Scientist: The target is a DUF1805 domain-containing protein from a Candidatus Bathyarchaeota archaeon.

Target sequence: MFEIDKFHIKGKSFQGVKVTLPDLPPLILIKGDRGFVMCGYLNLEVAEKLEATAAIVSGVNNFDDVLNAKIKSATTKANELGLEPGKVVKEVIENLNY

Starting nanobody, numbered sequentially along its chain: QVQLQESGGGLVQAGGSLRLSCAGSGRTESISRMAWFRQAPGKEREFVSSIILSSESTVYRDSVKGRFTIARDNAANAVYLQMNSLKPEDTAVYYCAAVSGRWGRTYWGQGTQVTVSS

Co-folded model of the target and the binder:
């Protein structure tokens, strides 16, 4: 099952994508203009090499879980925008848009 | 399992300098990046500087550019933060962080206090 949704946070638009997987936690992310927050399937080493603005959350099964989760780790570019370990996604995700 | 120990904090007059060190032990082979964060009283923790260990590429928050330098120490699993031209607003607990890109995980030290008096 594929799920696509839009979110408005502090007047800015974000897009979520969720893919259910057989007997596994879903693949799930929320993206803005400049970067994204993703579940633990993200390879952070690859994201850093690509100079992505990316942050990881874990233990998430739906978009609300992602928004309420604390960032587990993130790339350097995400850190520069305040997406840092321990921050709650919904409180900082606006920085992924202009 | 990575353990980090910060050192070098203390009290210094405005305009002065301090050098913070962070030494890592344990299973450090997956660590790809080391960073410094800081937390002032009543504020949220914030990014200060980062170094990618393989390339030694560095990034600094704007407010510390030109005053702070992050670099690898002579020890394989250590970094330092040279802090020059210190200001009262630099007062904070400074935390070393080690990032495992492979495991998507950040390890933290216990923090070292830096106090800058005017």
């Amino acid at each position: 099952m594929f799920e696509i949704d839009k979110f408005h946070i502090k007047g800015k638009s974000f897009q979520g994508v969720k893919v259910t997987l057989p007997d596994l936690p879903p693949l799930i992310l929320i993206k803005g203009d400049r970067g994204f927050v993703m579940c633990g399937y993200l390879n952070l080493e690859v994201a850093e090499k690509l100079e992505a603005t990316a942050a990881i959350v874990s233990g998430v099964n739906n978009f609300d879980d992602v928004l309420n989760a604390k960032i587990k780790s993130a790339t350097t570019k995400a850190n520069e925008l305040g997406l840092e370990p321990g921050k709650v996604v919904k409180e900082v995700i606006e920085n992924l848009n202009y | 399992q990575v353990q980090l120990q910060e050192s070098g904090g203390g009290l210094v007059q405005a305009g002065g300098s301090l050098r913070l060190s962070c030494a890592g032990s344990g299973r450090t082979e997956s660590i790809s990046r080391m960073a410094w964060f800081r937390q002032a009283p009543g504020k949220e923790r914030e990014f200060v500087s980062s170094i990618i260990l393989s390339s030694e590429s560095t990034v600094y928050r704007d407010s510390v550019k030109g005053r702070f330098t992050i670099a690898r120490d002579n020890a394989a699993n250590a970094v330092y933060l040279q802090m020059n031209s210190l200001k009262p607003e630099d007062t904070a607990v400074y935390y070393c962080a080690a990032v495992s890109g492979r495991w998507g995980r950040t390890y933290w030290g216990q923090g070292t206090q830096v106090t800058v008096s005017s």

All structures and binding effects here are computed, not measured.

Does V59G/G104A in the nanobody favour or disfavour binding?

Colleague: It is predicted to favour binding, and becomes the parent sequence. In CDR3, Ala104 packs against the target's Ile56 and Lys72, which glycine only grazed. In CDR2, Gly59 gives up valine's packing on the target's Thr76 and Glu80, and binder Thr106 loses its hydrogen bond to target Ser73. The added methyl may outweigh these losses, but neither change is isolated.

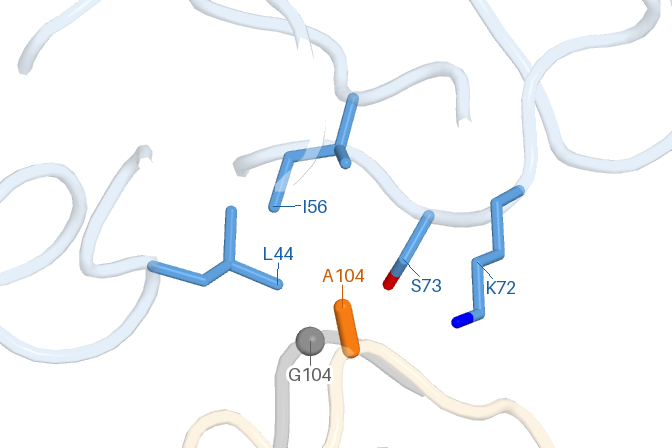
G104A near target Leu44, Ile56, Lys72 and Ser73, with the old side chain gray, the new one orange and target residues blue. Only one of the repeated predictions is pictured each time, with dashes for its possible hydrogen bonds; the text counts only contacts that most of the models share.

Scientist: Is G101A/A104G/R105N deleterious to binding?

Colleague: Yes, severely so in the prediction, and the parent sequence stays. The model cannot place this variant reliably. Reverting Ala104 removes the methyl that met target Ile56 and Lys72, but two other CDR3 residues change too, so the cause is uncertain.

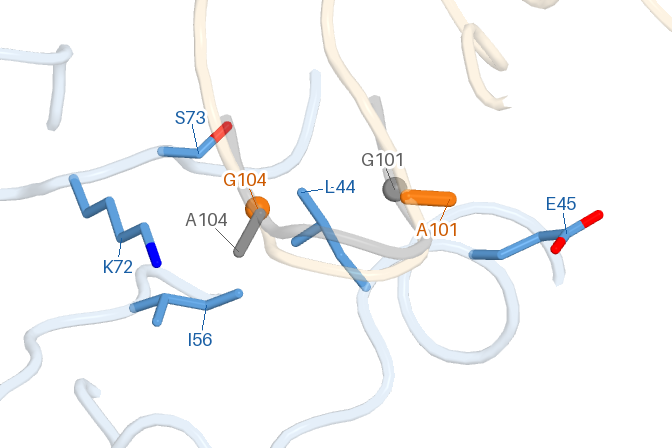
A104G and G101A with target Leu44, Glu45, Ile56, Lys72 and Ser73.

Scientist: Is R33Y likely to strengthen binding?

Colleague: No, it probably weakens it greatly, and is dropped. Arg33 in CDR1 hydrogen-bonds to the target's Asn79 and Ala74 backbone; with tyrosine, no dependable complex emerges. A rigid ring presumably cannot reproduce arginine's reach and multiple hydrogen-bond donors.

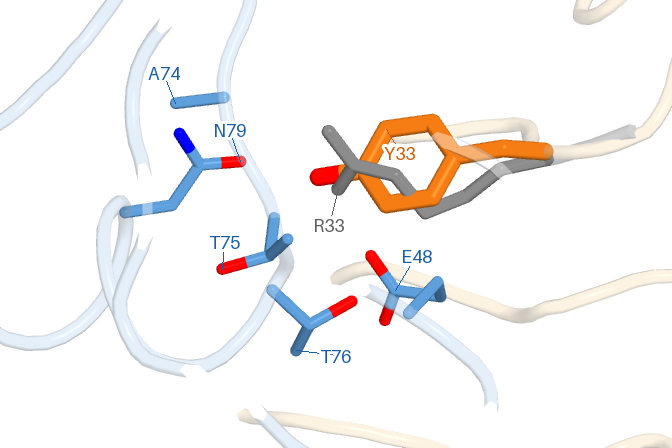
R33Y laid onto the earlier design's pose, with target Glu48, Ala74, Thr76 and Asn79.

Scientist: Is the G101L variant an improvement or a regression over the parent sequence?

Colleague: A large predicted improvement, making it the new parent sequence. Glycine only brushed the target's Leu44 and Glu45, whereas this CDR3 leucine packs against both and Glu48. It seems to cover a greasy helical patch formed by Leu44 and the glutamates' carbon stems. The gain comes despite binder Ser50 losing its hydrogen bond to target Thr76, and binder Trp108 its packing on target Pro85.

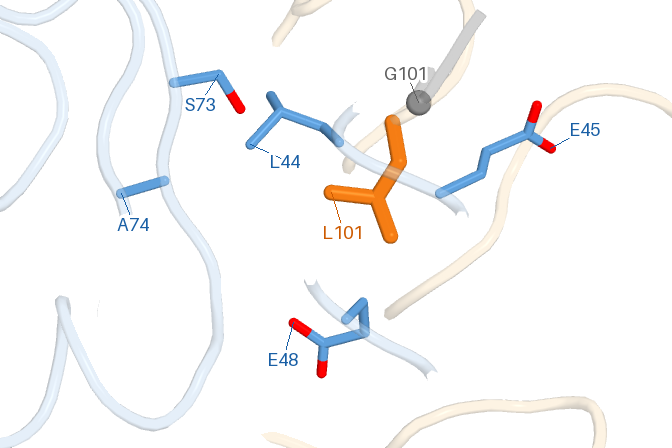
G101L with target Leu44, Glu45 and Glu48.

Scientist: How does I52L/W103P/T106M affect binding?

Colleague: It is predicted to disfavour binding strongly, so we discard it. Binder Ile52 rested on target Glu48, while Trp103 and Thr106 made only glancing contacts. The variant has no trustworthy pose. Proline might distort CDR3, though the three effects cannot be separated.

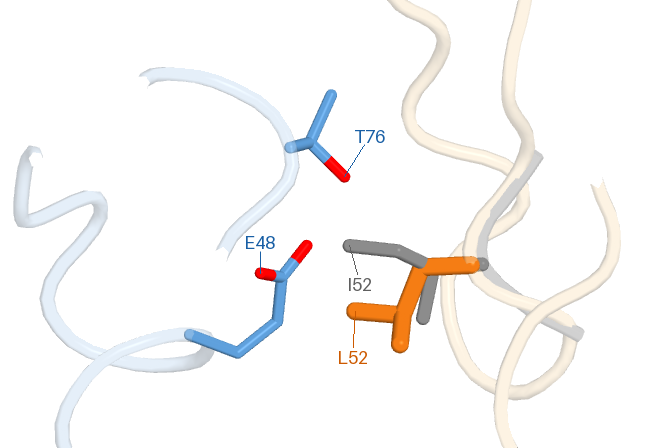
I52L laid onto the earlier design's pose, with target Glu48 and Thr76.

Scientist: Is I52L/R102Y deleterious?

Colleague: No, it is predicted to be neutral, and the parent sequence stands. Leu52 in CDR2 still packs on target Glu48, and Tyr102 in CDR3 on target Glu45, while binder Ser50 regains its bond to target Thr76. Leucine's tolerance here points to W103P or T106M in the previous failure.

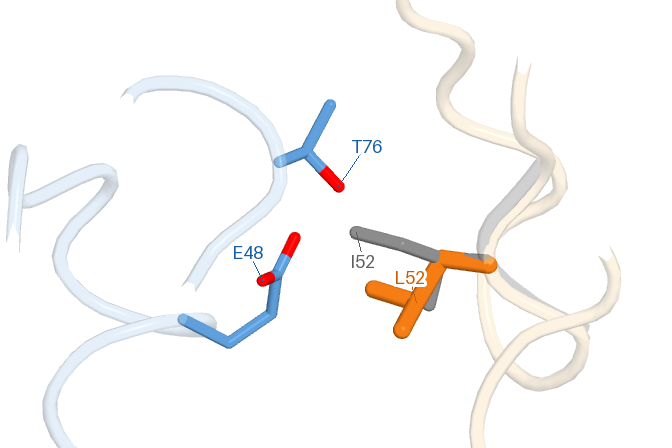
I52L with target Glu48 and Thr76.

Scientist: Is S50N/R102N likely to tighten binding?

Colleague: No, it probably weakens it a great deal, and is not kept. Binder Ser50 sat lightly against target Thr76 and Arg102 lay along target Glu45. With both asparagines the model finds no convincing arrangement, leaving no new contacts to explain the loss.

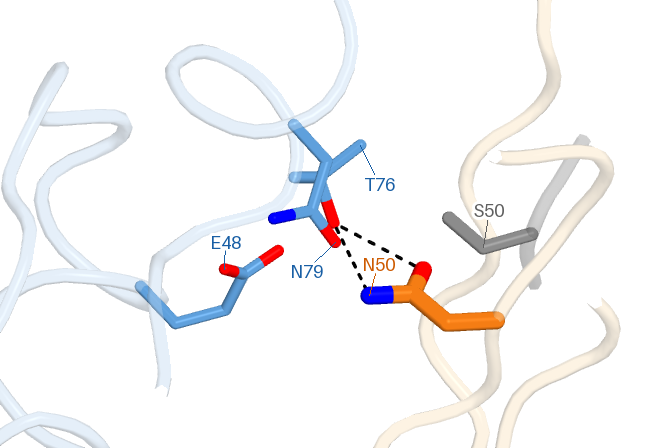
S50N with target Glu48, Thr76 and Asn79.

Scientist: Is R33D an improvement or a regression?

Colleague: A large predicted regression, so Arg33 stays. In the parent sequence it forms a salt bridge with target Glu48 alongside its hydrogen bonds to Ala74 and Asn79. Aspartate yields no reliable pose, plausibly because it is too short, cannot donate those bonds and would repel Glu48.

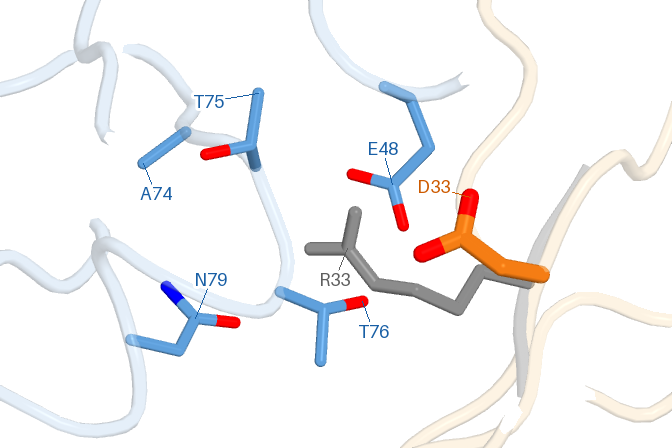
R33D laid onto the earlier design's pose, with target Glu48, Ala74, Thr76 and Asn79.

Scientist: Does S50N/T106I favour or disfavour binding?

Colleague: It strongly disfavours it in the model, and is set aside. Asn50 packs against and hydrogen-bonds to target Thr76, Ile106 packs on target Pro85, and binder Arg61 gains a salt bridge with target Glu84. However, binder Arg33 loses its bond to target Asn79, and framework Phe37 its packing on Glu84. The new contacts may come at the expense of more valuable ones.

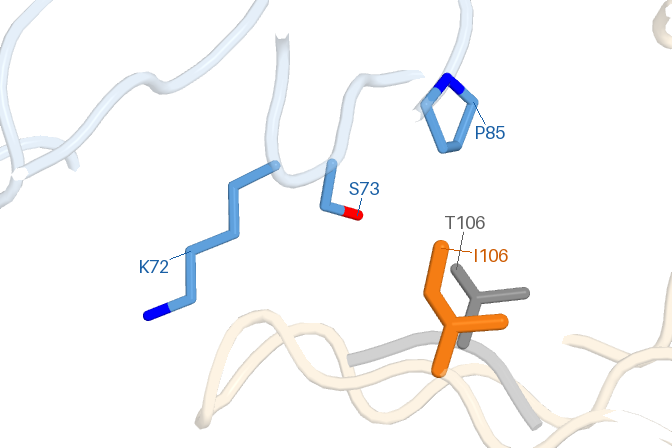
T106I with target Lys72, Ser73 and Pro85.

Scientist: Is R102G/T106I harmful to binding?

Colleague: Yes, it is predicted to be harmful, and we keep the parent sequence. Ile106 packs on target Ser73 and Pro85, and binder Arg33 and Ser50 gain hydrogen bonds to target Thr76, but Gly102 loses most of the contact with target Glu45. That loss or a floppier loop could be responsible, as could Ile106, which both these losing variants share.

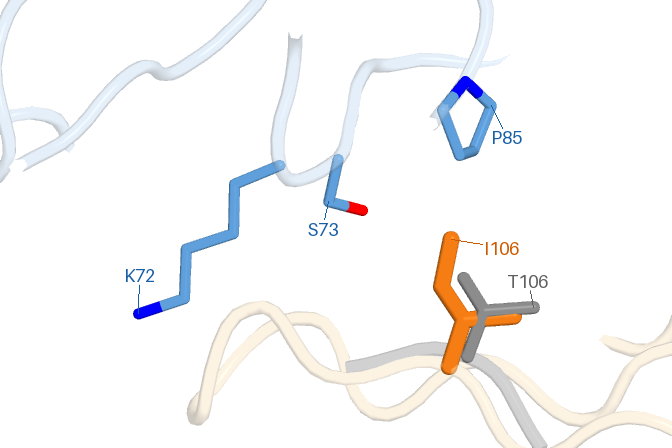
T106I with target Lys72, Ser73 and Pro85.

Scientist: Is A104E likely to strengthen binding?

Colleague: No, it probably weakens it, so alanine remains. Glu104 keeps the packing on target Lys72, adds a salt bridge to it and reaches target Ile56. The contacts alone don't explain the decline; burying a charge beside hydrophobic Ile56 may cost more than the bridge repays.

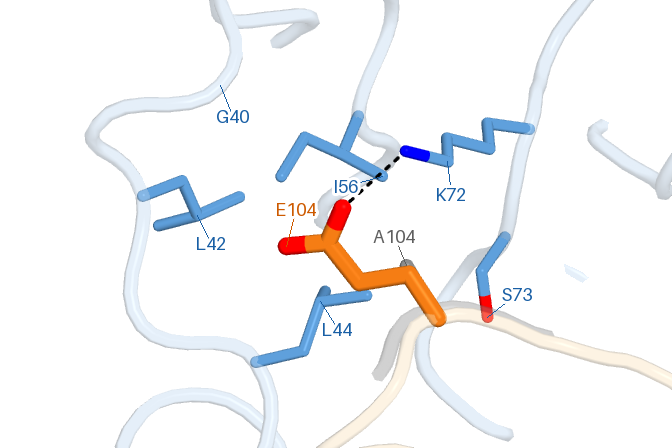
A104E with target Leu44, Ile56, Lys72 and Ser73.

Scientist: How does R33Q/S50H/R102K compare with the parent sequence?

Colleague: It is a major predicted regression and goes no further. The complex cannot be modelled with confidence. Glutamine cannot replace Arg33's salt bridge to target Glu48, and histidine may crowd target Thr76, but no single change can be blamed.

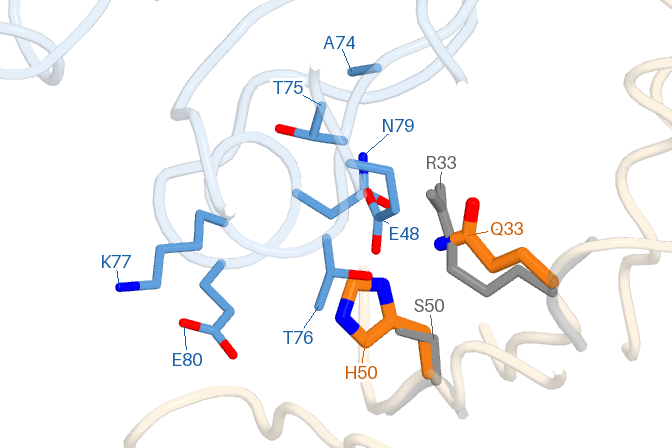
R33Q and S50H laid onto the earlier design's pose, with target Glu48, Ala74, Thr76 and Asn79.

Scientist: Does I52V favour or disfavour binding?

Colleague: It is predicted to favour binding, and joins the parent sequence. Valine keeps isoleucine's packing on target Glu48 with one carbon fewer, and nearby binder Ser50 recovers its hydrogen bond to target Thr76. The smaller residue may let CDR2 settle better, since that bond also returned with I52L/R102Y without any gain.

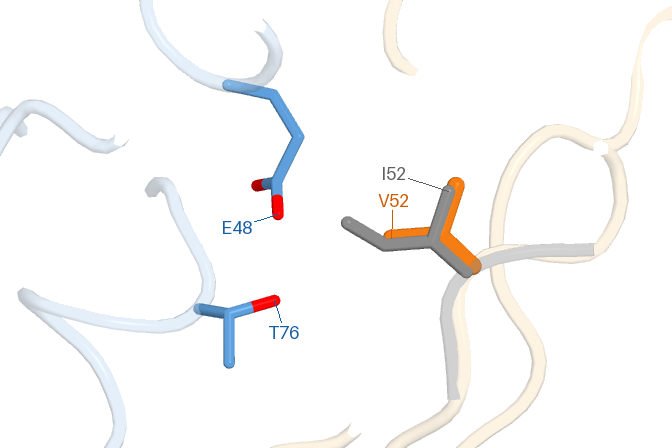
I52V with target Glu48 and Thr76.

Scientist: Is E29S deleterious?

Colleague: No, it is neutral in the prediction, and is not adopted. Neither glutamate nor serine at this CDR1 position makes lasting contact with the target.

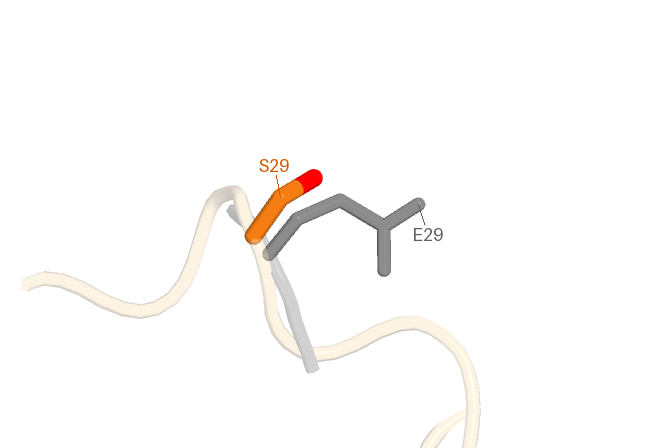
E29S, with no target residue close enough to be drawn.

Scientist: Is S100D/W103K/R105Q likely to strengthen binding?

Colleague: Yes, likely, and it becomes the parent sequence. Direct contacts offer little explanation: binder positions 100 and 105 stay clear of the target, and Lys103, like tryptophan, only skims target Lys72. Binder Arg102 gains packing on target Glu45, so the three changes together may adjust CDR3's shape.

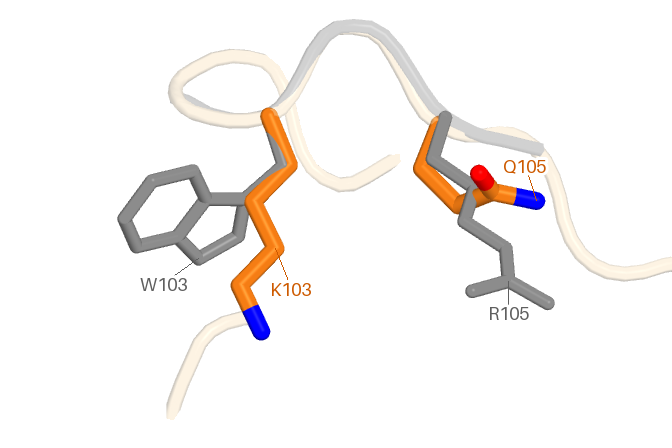
W103K and R105Q, with no target residue close enough to be drawn.

Scientist: Is R102S an improvement or a regression?

Colleague: Neither; it is predicted to perform on par, and Arg102 stays. Serine still packs on target Glu45 but loses arginine's salt bridge to it, suggesting that this charge pair contributes little.

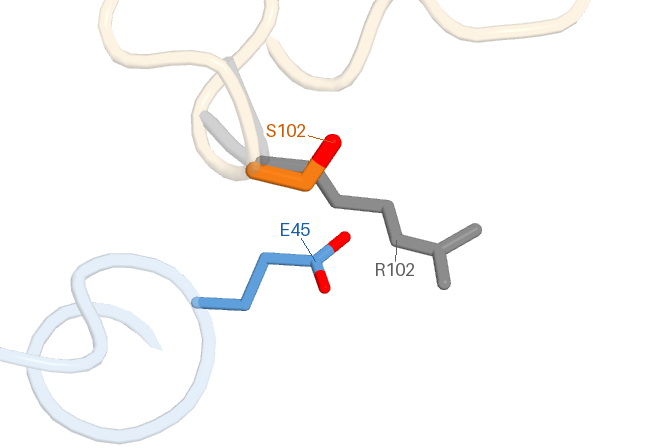
R102S with target Glu45.

Scientist: What does R33F/S50W/G59L do to binding?

Colleague: It is predicted to disfavour binding heavily, and is rejected. No credible pose remains. The changes remove Arg33's polar network and Ser50's hydrogen bond to target Thr76, and add bulk at all three positions. Lost bonds and crowding could both contribute.

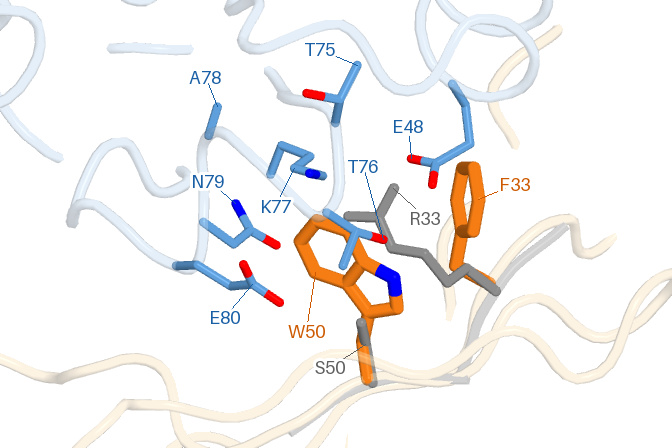
R33F and S50W laid onto the earlier design's pose, with target Glu48, Thr76, Asn79 and Glu80.

Scientist: Is L101K deleterious?

Colleague: Yes, markedly so in the model, and leucine is retained. Lysine packs against target Glu45 and forms a salt bridge with it, but abandons Leu44 and Glu48. The pose shifts, and binder Arg102 and Ala104 lose their packing on target Glu45 and Lys72. Despite its acidic residues, this patch appears to prefer hydrophobic cover.

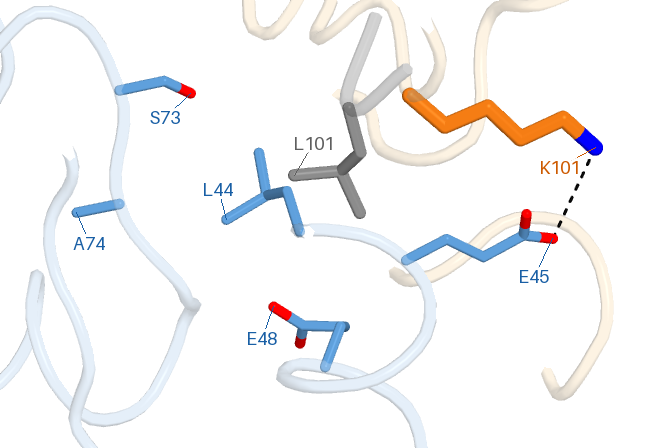
L101K with target Leu44, Glu45 and Glu48.

Scientist: Which design is best overall?

Colleague: The one carrying I52V/V59G/S100D/G101L/W103K/G104A/R105Q. It has a confidently modelled interface and is predicted to bind far better than the starting nanobody.

Its sequence is: QVQLQESGGGLVQAGGSLRLSCAGSGRTESISRMAWFRQAPGKEREFVSSIVLSSESTGYRDSVKGRFTIARDNAANAVYLQMNSLKPEDTAVYYCAAVDLRKAQTYWGQGTQVTVSS

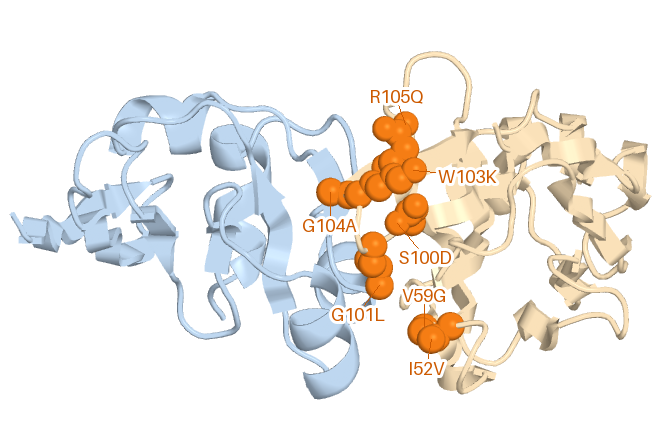
The whole final complex, with the target pale blue, the binder pale orange and side chains that differ from the start as orange spheres.

Scientist: What does this target want from a binder?

Colleague: The predictions favour arginine at binder position 33, tying together target Glu48, Ala74 and Asn79, and hydrophobic leucine at 101, covering target Leu44, Glu45 and Glu48. Around these they favour compact side chains: Val52 against target Glu48, Ser50 bonding to target Thr76 and Ala104 against target Lys72. Position 102 tolerates several side chains that keep contact with target Glu45. The binder's framework supplies the rest, with Phe37, Phe47 and Trp108 packing across target Asn79, Glu80, Glu84 and Pro85, though these were never varied.

The predictions argue against replacing Arg33 or introducing lysine at 101 or glutamate at 104, where new salt bridges accompany weaker modelled binding. Larger residues at 50 and 106 also look risky, although they appeared only alongside other changes.